This site on the DUF2442 domain-containing protein from Parabacteroides goldsteinii poses a mixed chemical problem. Built mostly from loops, it sets tyrosine rings and aliphatic side chains beside an aspartate and exposed backbone groups, so a binder meets both nonpolar surface and polar atoms that need hydrogen-bond partners. All structures and binding effects described here are computed, and none comes from a laboratory measurement.

Target sequence: MILLVTSAEYLGKYSLLCTFNNGEKRKVDLTPLLEYPAYKELADEKEFIRYGVDGTVFWANGADIAPEYLLEHGVEC

Starting minibinder, 79 residues: QSFEELLKERLDPEDFEEFMDFLYERQGPGYSDRQMAMSFMEWLVERKGMSPEEAVERAEKVYGPSFKRYAEEFLKLYQ

Predicted starting complex, target first:
Amino acid sequence: MILLVTSAEYLGKYSLLCTFNNGEKRKVDLTPLLEYPAYKELADEKEFIRYGVDGTVFWANGADIAPEYLLEHGVEC
Amino acid sequence: QSFEELLKERLDPEDFEEFMDFLYERQGPGYSDRQMAMSFMEWLVERKGMSPEEAVERAEKVYGPSFKRYAEEFLKLYQ
């Protein structure tokens, strides 16, 4: 089965509560990614919260995040 | 077979390592299959001196015909 994000809720402080098509949930702190060029513009919280979900978390500037990263680096909840 | 495995198999080792460094420096550890595909064509343009059209053709030879949607997305950035 291909792992997909089915929903993402903003928790503040650059953290998302992600749900997956395998029934899992994870609270993911995305701050560590904000230093990379692909995500650097998202350090502005007003831009960060303008994410969408289409198989994974994505932004209008073309950034997205592998569902596997979100599952592996998130905290079970 | 993953995109990463296909690239490793079909690029010489020096090019593969250079590309993976390029990818990681920009995306970090969170890169998706889509971001890898887009970054490969970007790398071909920026570091190997290809036109966008040449980069798409090269990438399609590596990944095969299922690459078409990423190729279309990439070319839209250069309109």

In the starting design, the backbones of binder R26 and G30 hydrogen-bond to those of target A38 and A66, respectively. Binder P29 rests against target L33, Y36 and Y69, while binder S32, R34 and Q35 make polar contacts around target G62 and D64.

## Variant 1: Y31H

Predicted affinity falls with Y31H. The binder's loop tyrosine only grazes target A66, and histidine lies just as loosely against Y39 and A66. These contacts do not explain the loss.

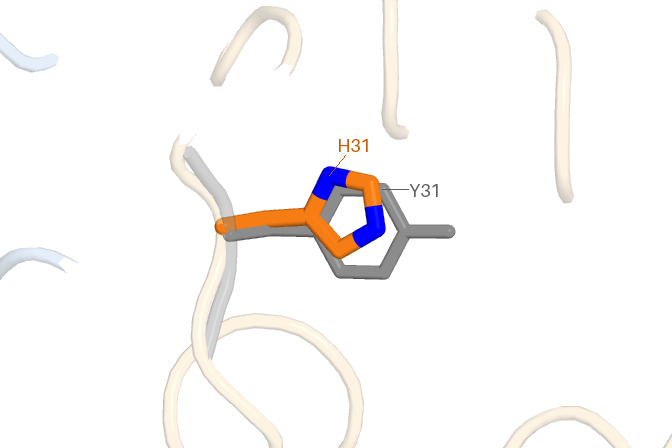
Binder mutation Y31H, with the old side chain in gray and the new in orange; target residues, blue in close-ups, are too distant to appear here. Here and below, any dashes link polar atoms that lie close in one sampled model; the discussion ignores those that don't recur across predictions.

## Variant 2: S32Y

S32Y ranks far lower than the starting design. The loop serine hydrogen-bonds to target D64 and sits against A66, whereas the tyrosine variant cannot be placed reliably on the target. The ring is probably too large for this space.

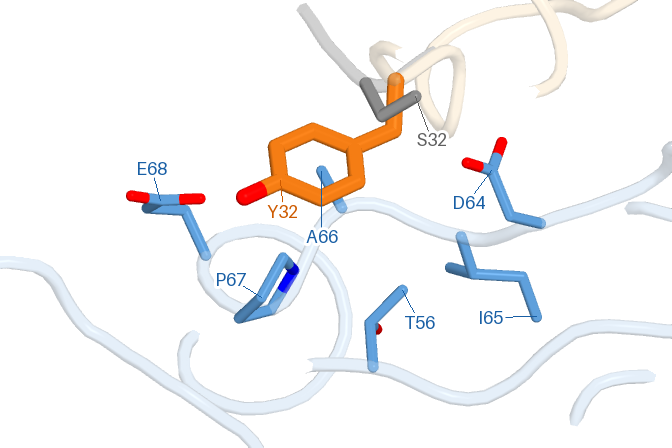
Binder S32Y with target T56, D64, I65, A66, P67 and E68.

## Variant 3: E25K and Y31N

Together, E25K in helix 2 and Y31N in the loop make predicted binding much weaker. Both positions keep their marginal contacts, 25 with target Y36 and P37, and 31 with A66. Elsewhere, binder Y24 gains a hydrogen bond to target Y36, binder Q27 settles against A38, and binder Q35 moves its hydrogen bond from G62 to Y39. Nothing here clearly explains the drop or singles out either mutation.

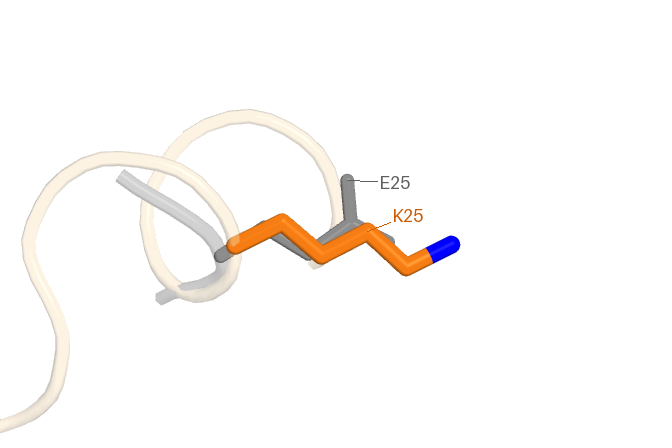
Binder E25K, with no target residue near enough to show.

## Variant 4: E25N and G30V

The pair E25N and G30V is predicted to impair binding severely. Binder E25 is peripheral, but loop residue G30 shares a backbone hydrogen bond with target A66, and the variant yields no dependable model of the complex. Crowding by the branched valine is plausible, though its effect is not isolated.

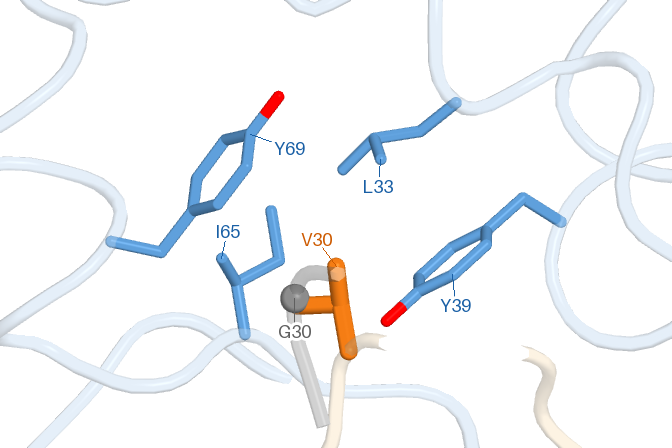
Binder G30V with target L33, Y39, I65 and Y69.

## Variant 5: R34N

With R34N, the design is expected to be a weaker binder. From helix 3, arginine forms a hydrogen bond to the target's G62 backbone and a salt bridge with D64. Asparagine only brushes D64, and seems too short to reach these partners properly.

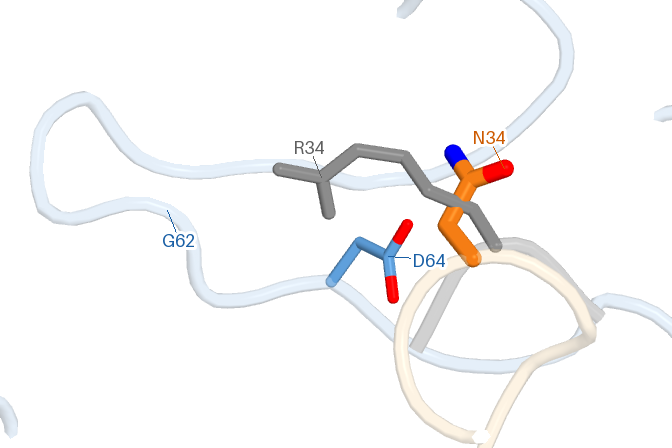
Binder R34N with target G62 and D64.

## Variant 6: R26K and S32V

Predicted affinity falls sharply with R26K and S32V. Before the change, binder R26 bonds to target A38 through its backbone and binder S32 bonds to D64; afterwards, the binding geometry is uncertain. Losing the serine hydroxyl may be responsible, but the lysine could also contribute.

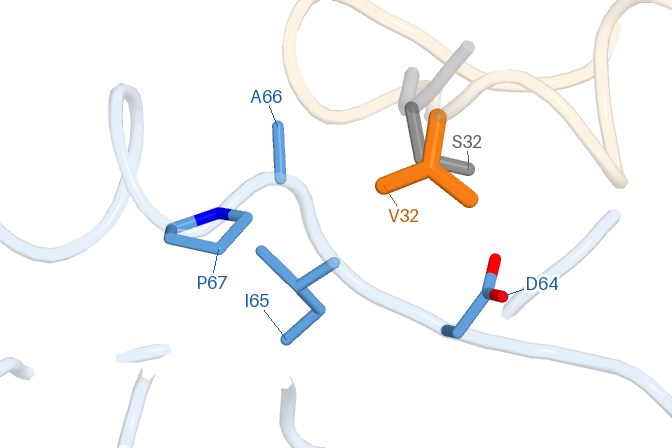
Binder S32V with target D64, I65, A66 and P67.

## Variant 7: Q27V

Predicted affinity rises with Q27V. In helix 2, glutamine merely skims target Y36, A38 and Y39, while valine fits against A38 and Y39, probably because a compact nonpolar group suits their methyl and ring. Binder Q35 also trades its bond to target G62 for hydrogen bonds to Y39 and the D64 backbone, and lies closer against D64. This becomes the best design so far, and Q27V is carried forward.

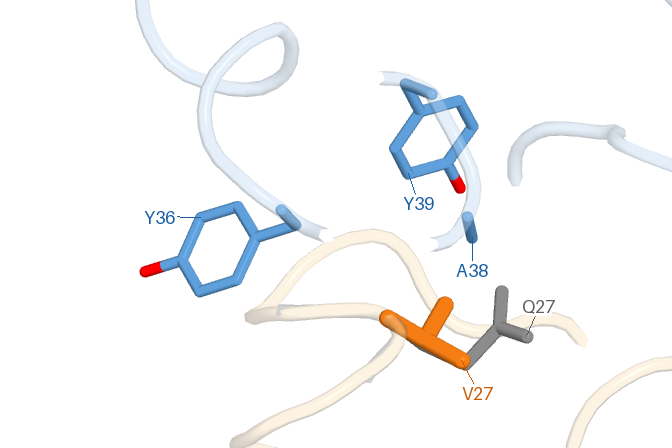
Binder Q27V with target Y36, A38 and Y39.

## Variant 8: Y24S

Y24S leaves predicted binding about the same. Tyrosine and serine at this helix 2 position both make only glancing contact with target Y36, suggesting that the ring adds little. Binder R34 gains close contact with target D64, but the mutation is not kept.

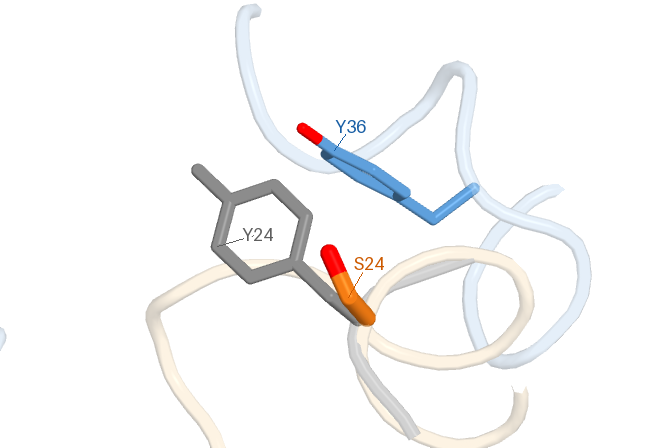
Binder Y24S with target Y36.

## Variant 9: P29Y

The P29Y variant ranks far below the best design so far. The loop proline nestles among target L33, Y36 and Y69, and with tyrosine no trustworthy bound arrangement emerges. Proline likely supplies both a compact nonpolar surface and a restraint on the loop's shape.

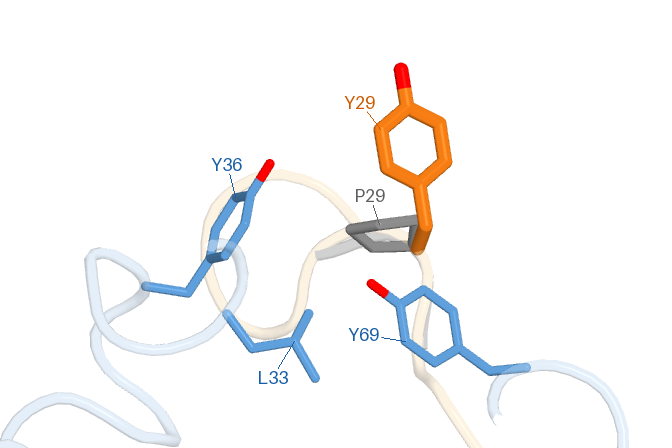
Binder P29Y with target L33, Y36 and Y69.

## Variant 10: V27Y

V27Y is predicted to impair binding. Tyrosine lies against target A38 and Y39 as valine does, and binder Q35 adds a hydrogen bond to target D64. The contacts alone do not explain the decline, though the larger ring may fit less comfortably.

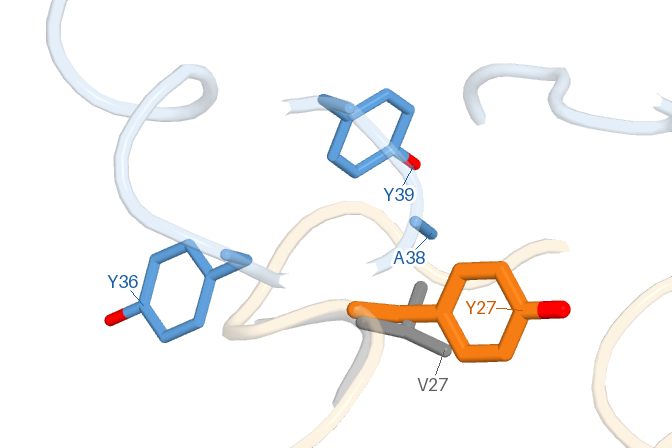
Binder V27Y with target Y36, A38 and Y39.

## Variant 11: R26F and Q35Y

Combining R26F with Q35Y makes little difference to the ranking. Binder F26 retains the backbone bond to target A38 and leans on P37 and A38. Binder Y35 replaces glutamine's hydrogen bonds with packing against target A38, Y39 and A63. Meanwhile, binder S32 loses its contact with A66 and R34 its salt bridge, so gains and losses may cancel. Neither mutation is kept.

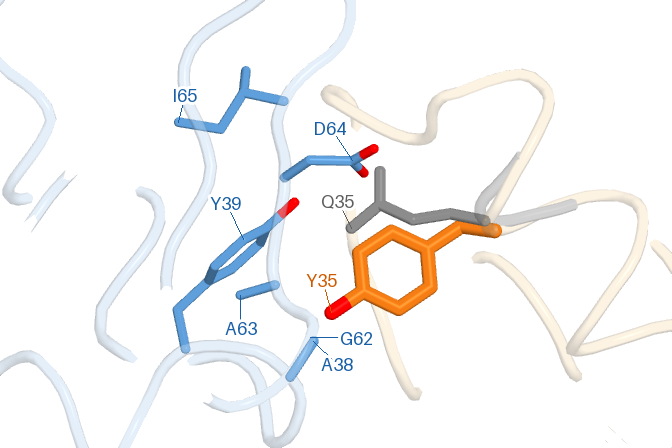
Binder Q35Y with target A38, Y39 and G62 through I65.

## Variant 12: R26M and G30A

Predicted binding is stronger with R26M and G30A. Both positions preserve their backbone hydrogen bonds, while methionine adds contact with target P37 and the alanine methyl meets L33 and Y69. Extra nonpolar burial probably helps, although the credit cannot be divided. Both mutations join Q27V in the best design so far.

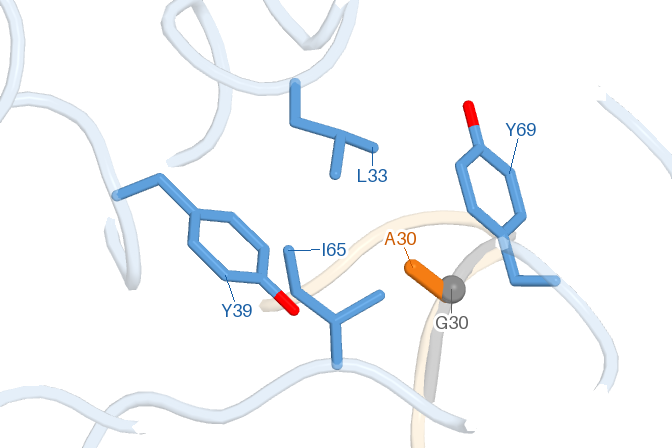
Binder G30A with target L33, Y39, I65 and Y69.

## Variant 13: Q35A

Predicted affinity holds steady with Q35A, which is not retained. In the current design, this helix 3 glutamine only skirts target G62, A63 and D64, so little is lost when alanine just grazes D64. Binder R34 also loses its salt bridge, suggesting that this charge pair is dispensable.

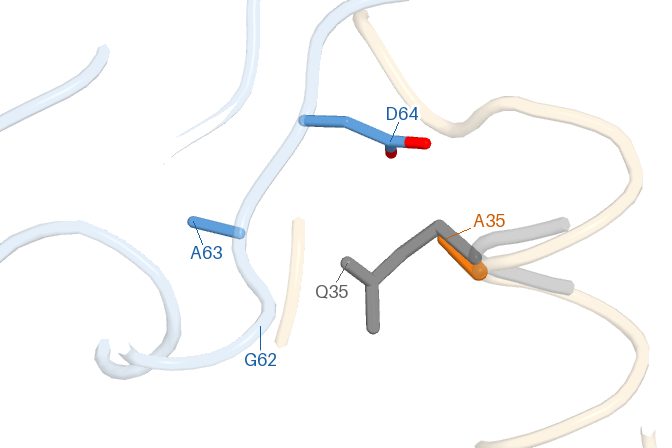
Binder Q35A with target G62, A63 and D64.

## Variant 14: Y24F and R34I

A variant carrying Y24F and R34I ranks lower. Binder position 24 stays at the fringe of target Y36, but isoleucine gives up arginine's hydrogen bond to G62 and salt bridge with D64. The resemblance to R34N makes position 34 the likelier cause.

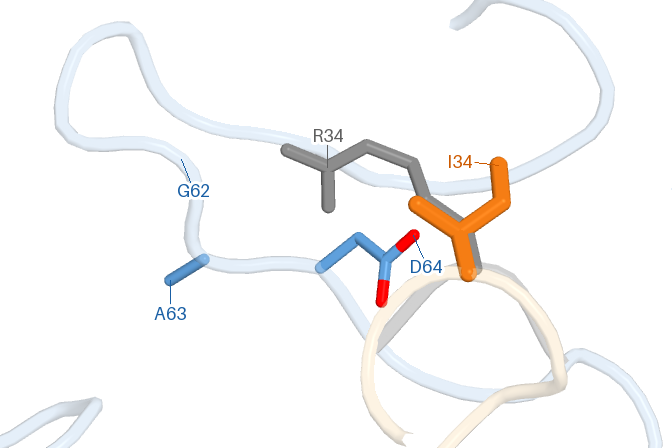
Binder R34I with target G62, A63 and D64.

## Variant 15: A30L

A30L is expected to give a much weaker binder. Alanine fits against target L33 and Y69 while its backbone bonds to A66; with leucine, the complex cannot be modelled with confidence. The space appears to admit a methyl group and little more.

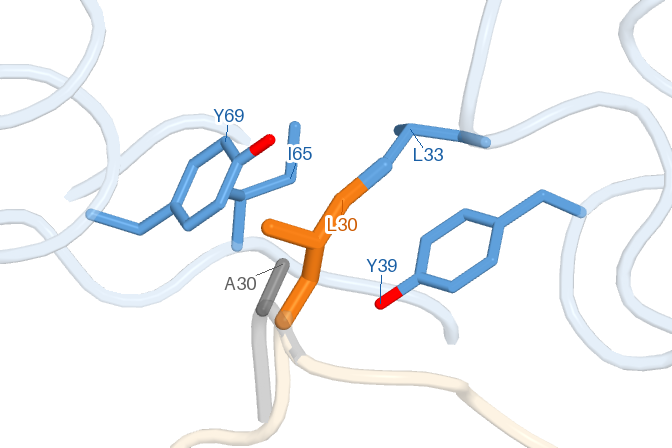
Binder A30L with target L33, Y39, I65 and Y69.

## Variant 16: K8R and V27Q

With K8R and V27Q, predicted affinity falls steeply. Binder position 8, in helix 1, has no lasting target contact with either side chain. Restoring glutamine at 27 loosens the fit against target A38 and Y39, which probably drives the loss despite a new contact between binder A30 and Y39. An effect of K8R cannot be excluded.

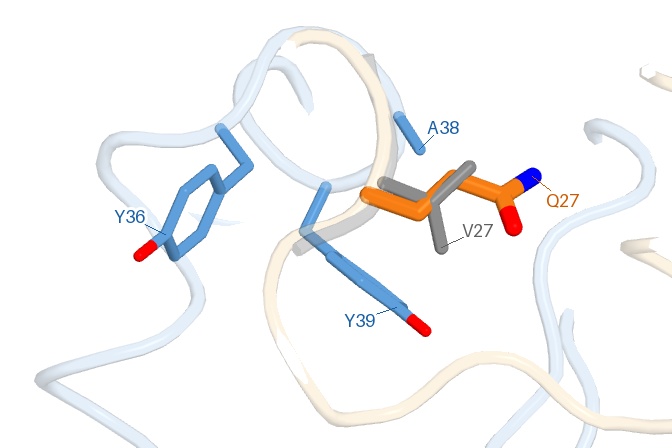
Binder V27Q with target Y36, A38 and Y39.

## Variant 17: V27Y

V27Y, now in the design containing M26 and A30, weakens predicted binding. Tyrosine maintains contact with target A38 and Y39, and binder A30 also reaches Y39. As in variant 10, no lost contact explains the result, which suggests that side-chain shape matters here.

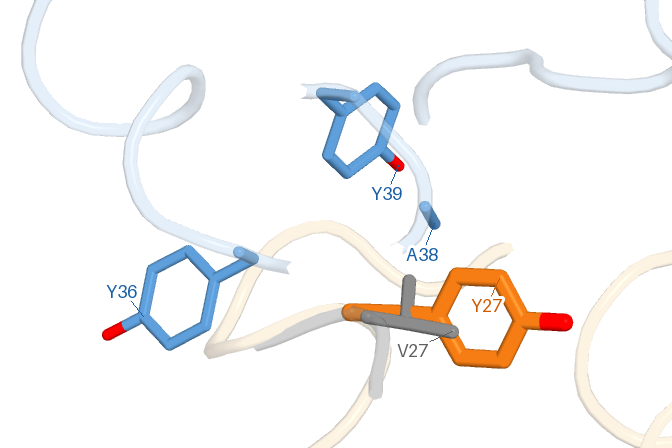
Binder V27Y beside target Y36, A38 and Y39.

## Variant 18: M26Q and S32T

M26Q with S32T ranks about level with the best design so far. Glutamine preserves methionine's contact with target P37 and the backbone bond to A38. Threonine keeps the hydrogen bond to target D64 and sits against D64, I65 and A66. It resembles valine in shape, so the contrast with variant 6 hints that the hydroxyl matters. Neither mutation is carried forward.

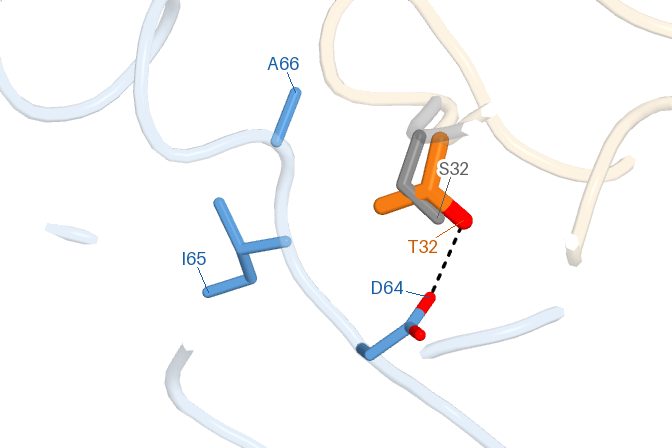
Binder S32T with target D64, I65 and A66.

## Variant 19: R34K and Q35L

Predicted binding is essentially unchanged by R34K and Q35L, and neither is adopted. Lysine retains the hydrogen bond to the target's G62 backbone without the D64 salt bridge. Leucine meets target A63 more closely than glutamine does, while binder S32 loses contact with A66. Set beside R34N and R34I, this suggests that reaching G62 matters more than pairing with D64.

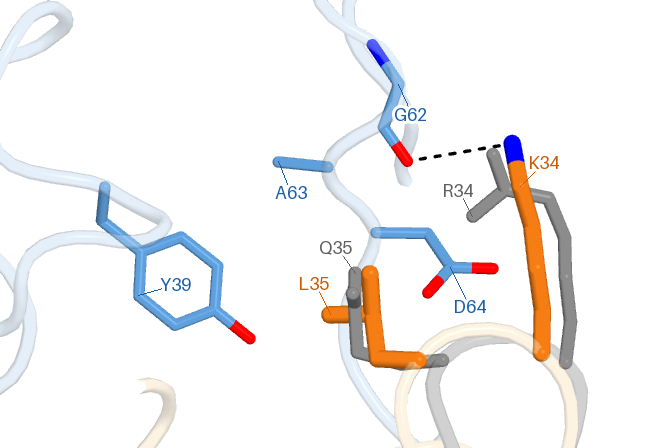
Binder R34K and Q35L with target Y39, G62, A63 and D64.

## The final design

The best design overall is variant 12, which carries R26M, Q27V and G30A. It ranks higher than the starting design, and its interface is predicted with confidence.

Final sequence: QSFEELLKERLDPEDFEEFMDFLYEMVGPAYSDRQMAMSFMEWLVERKGMSPEEAVERAEKVYGPSFKRYAEEFLKLYQ

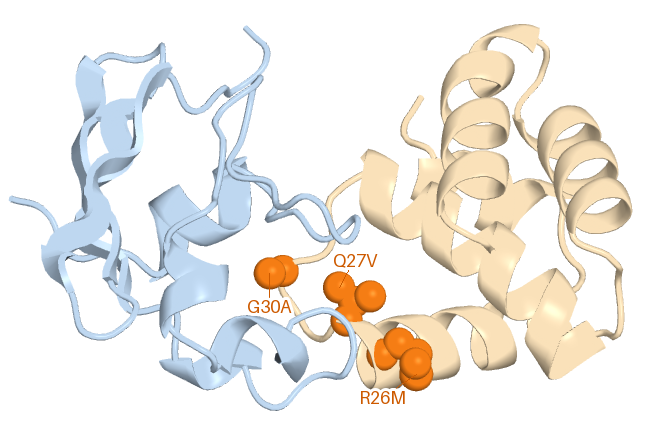
The final complex, with the target in pale blue, the binder in pale orange and the side chains changed by R26M, Q27V and G30A as orange spheres.

## What the target wants

The predictions favor compact nonpolar side chains in helix 2 and the following loop: binder V27 against target A38 and Y39, P29 among L33, Y36 and Y69, and A30 against L33 and Y69. Backbone hydrogen bonds from binder positions 26 and 30 to target A38 and A66 frame this patch. Position 26 appears permissive, with methionine, glutamine and phenylalanine all reaching target P37.

On the polar side, the models favor a small hydroxyl residue at binder position 32 for target D64, and a long donor, arginine or lysine, at 34 for the target's G62 backbone. Binder positions 24 and 35 tolerate change, whereas Y31 is best retained despite its slight contact. The substitutions to avoid, as far as these predictions show, are glutamine or tyrosine at 27, bulky residues at 29, 30 or 32, and side chains at 34 that cannot bond to G62.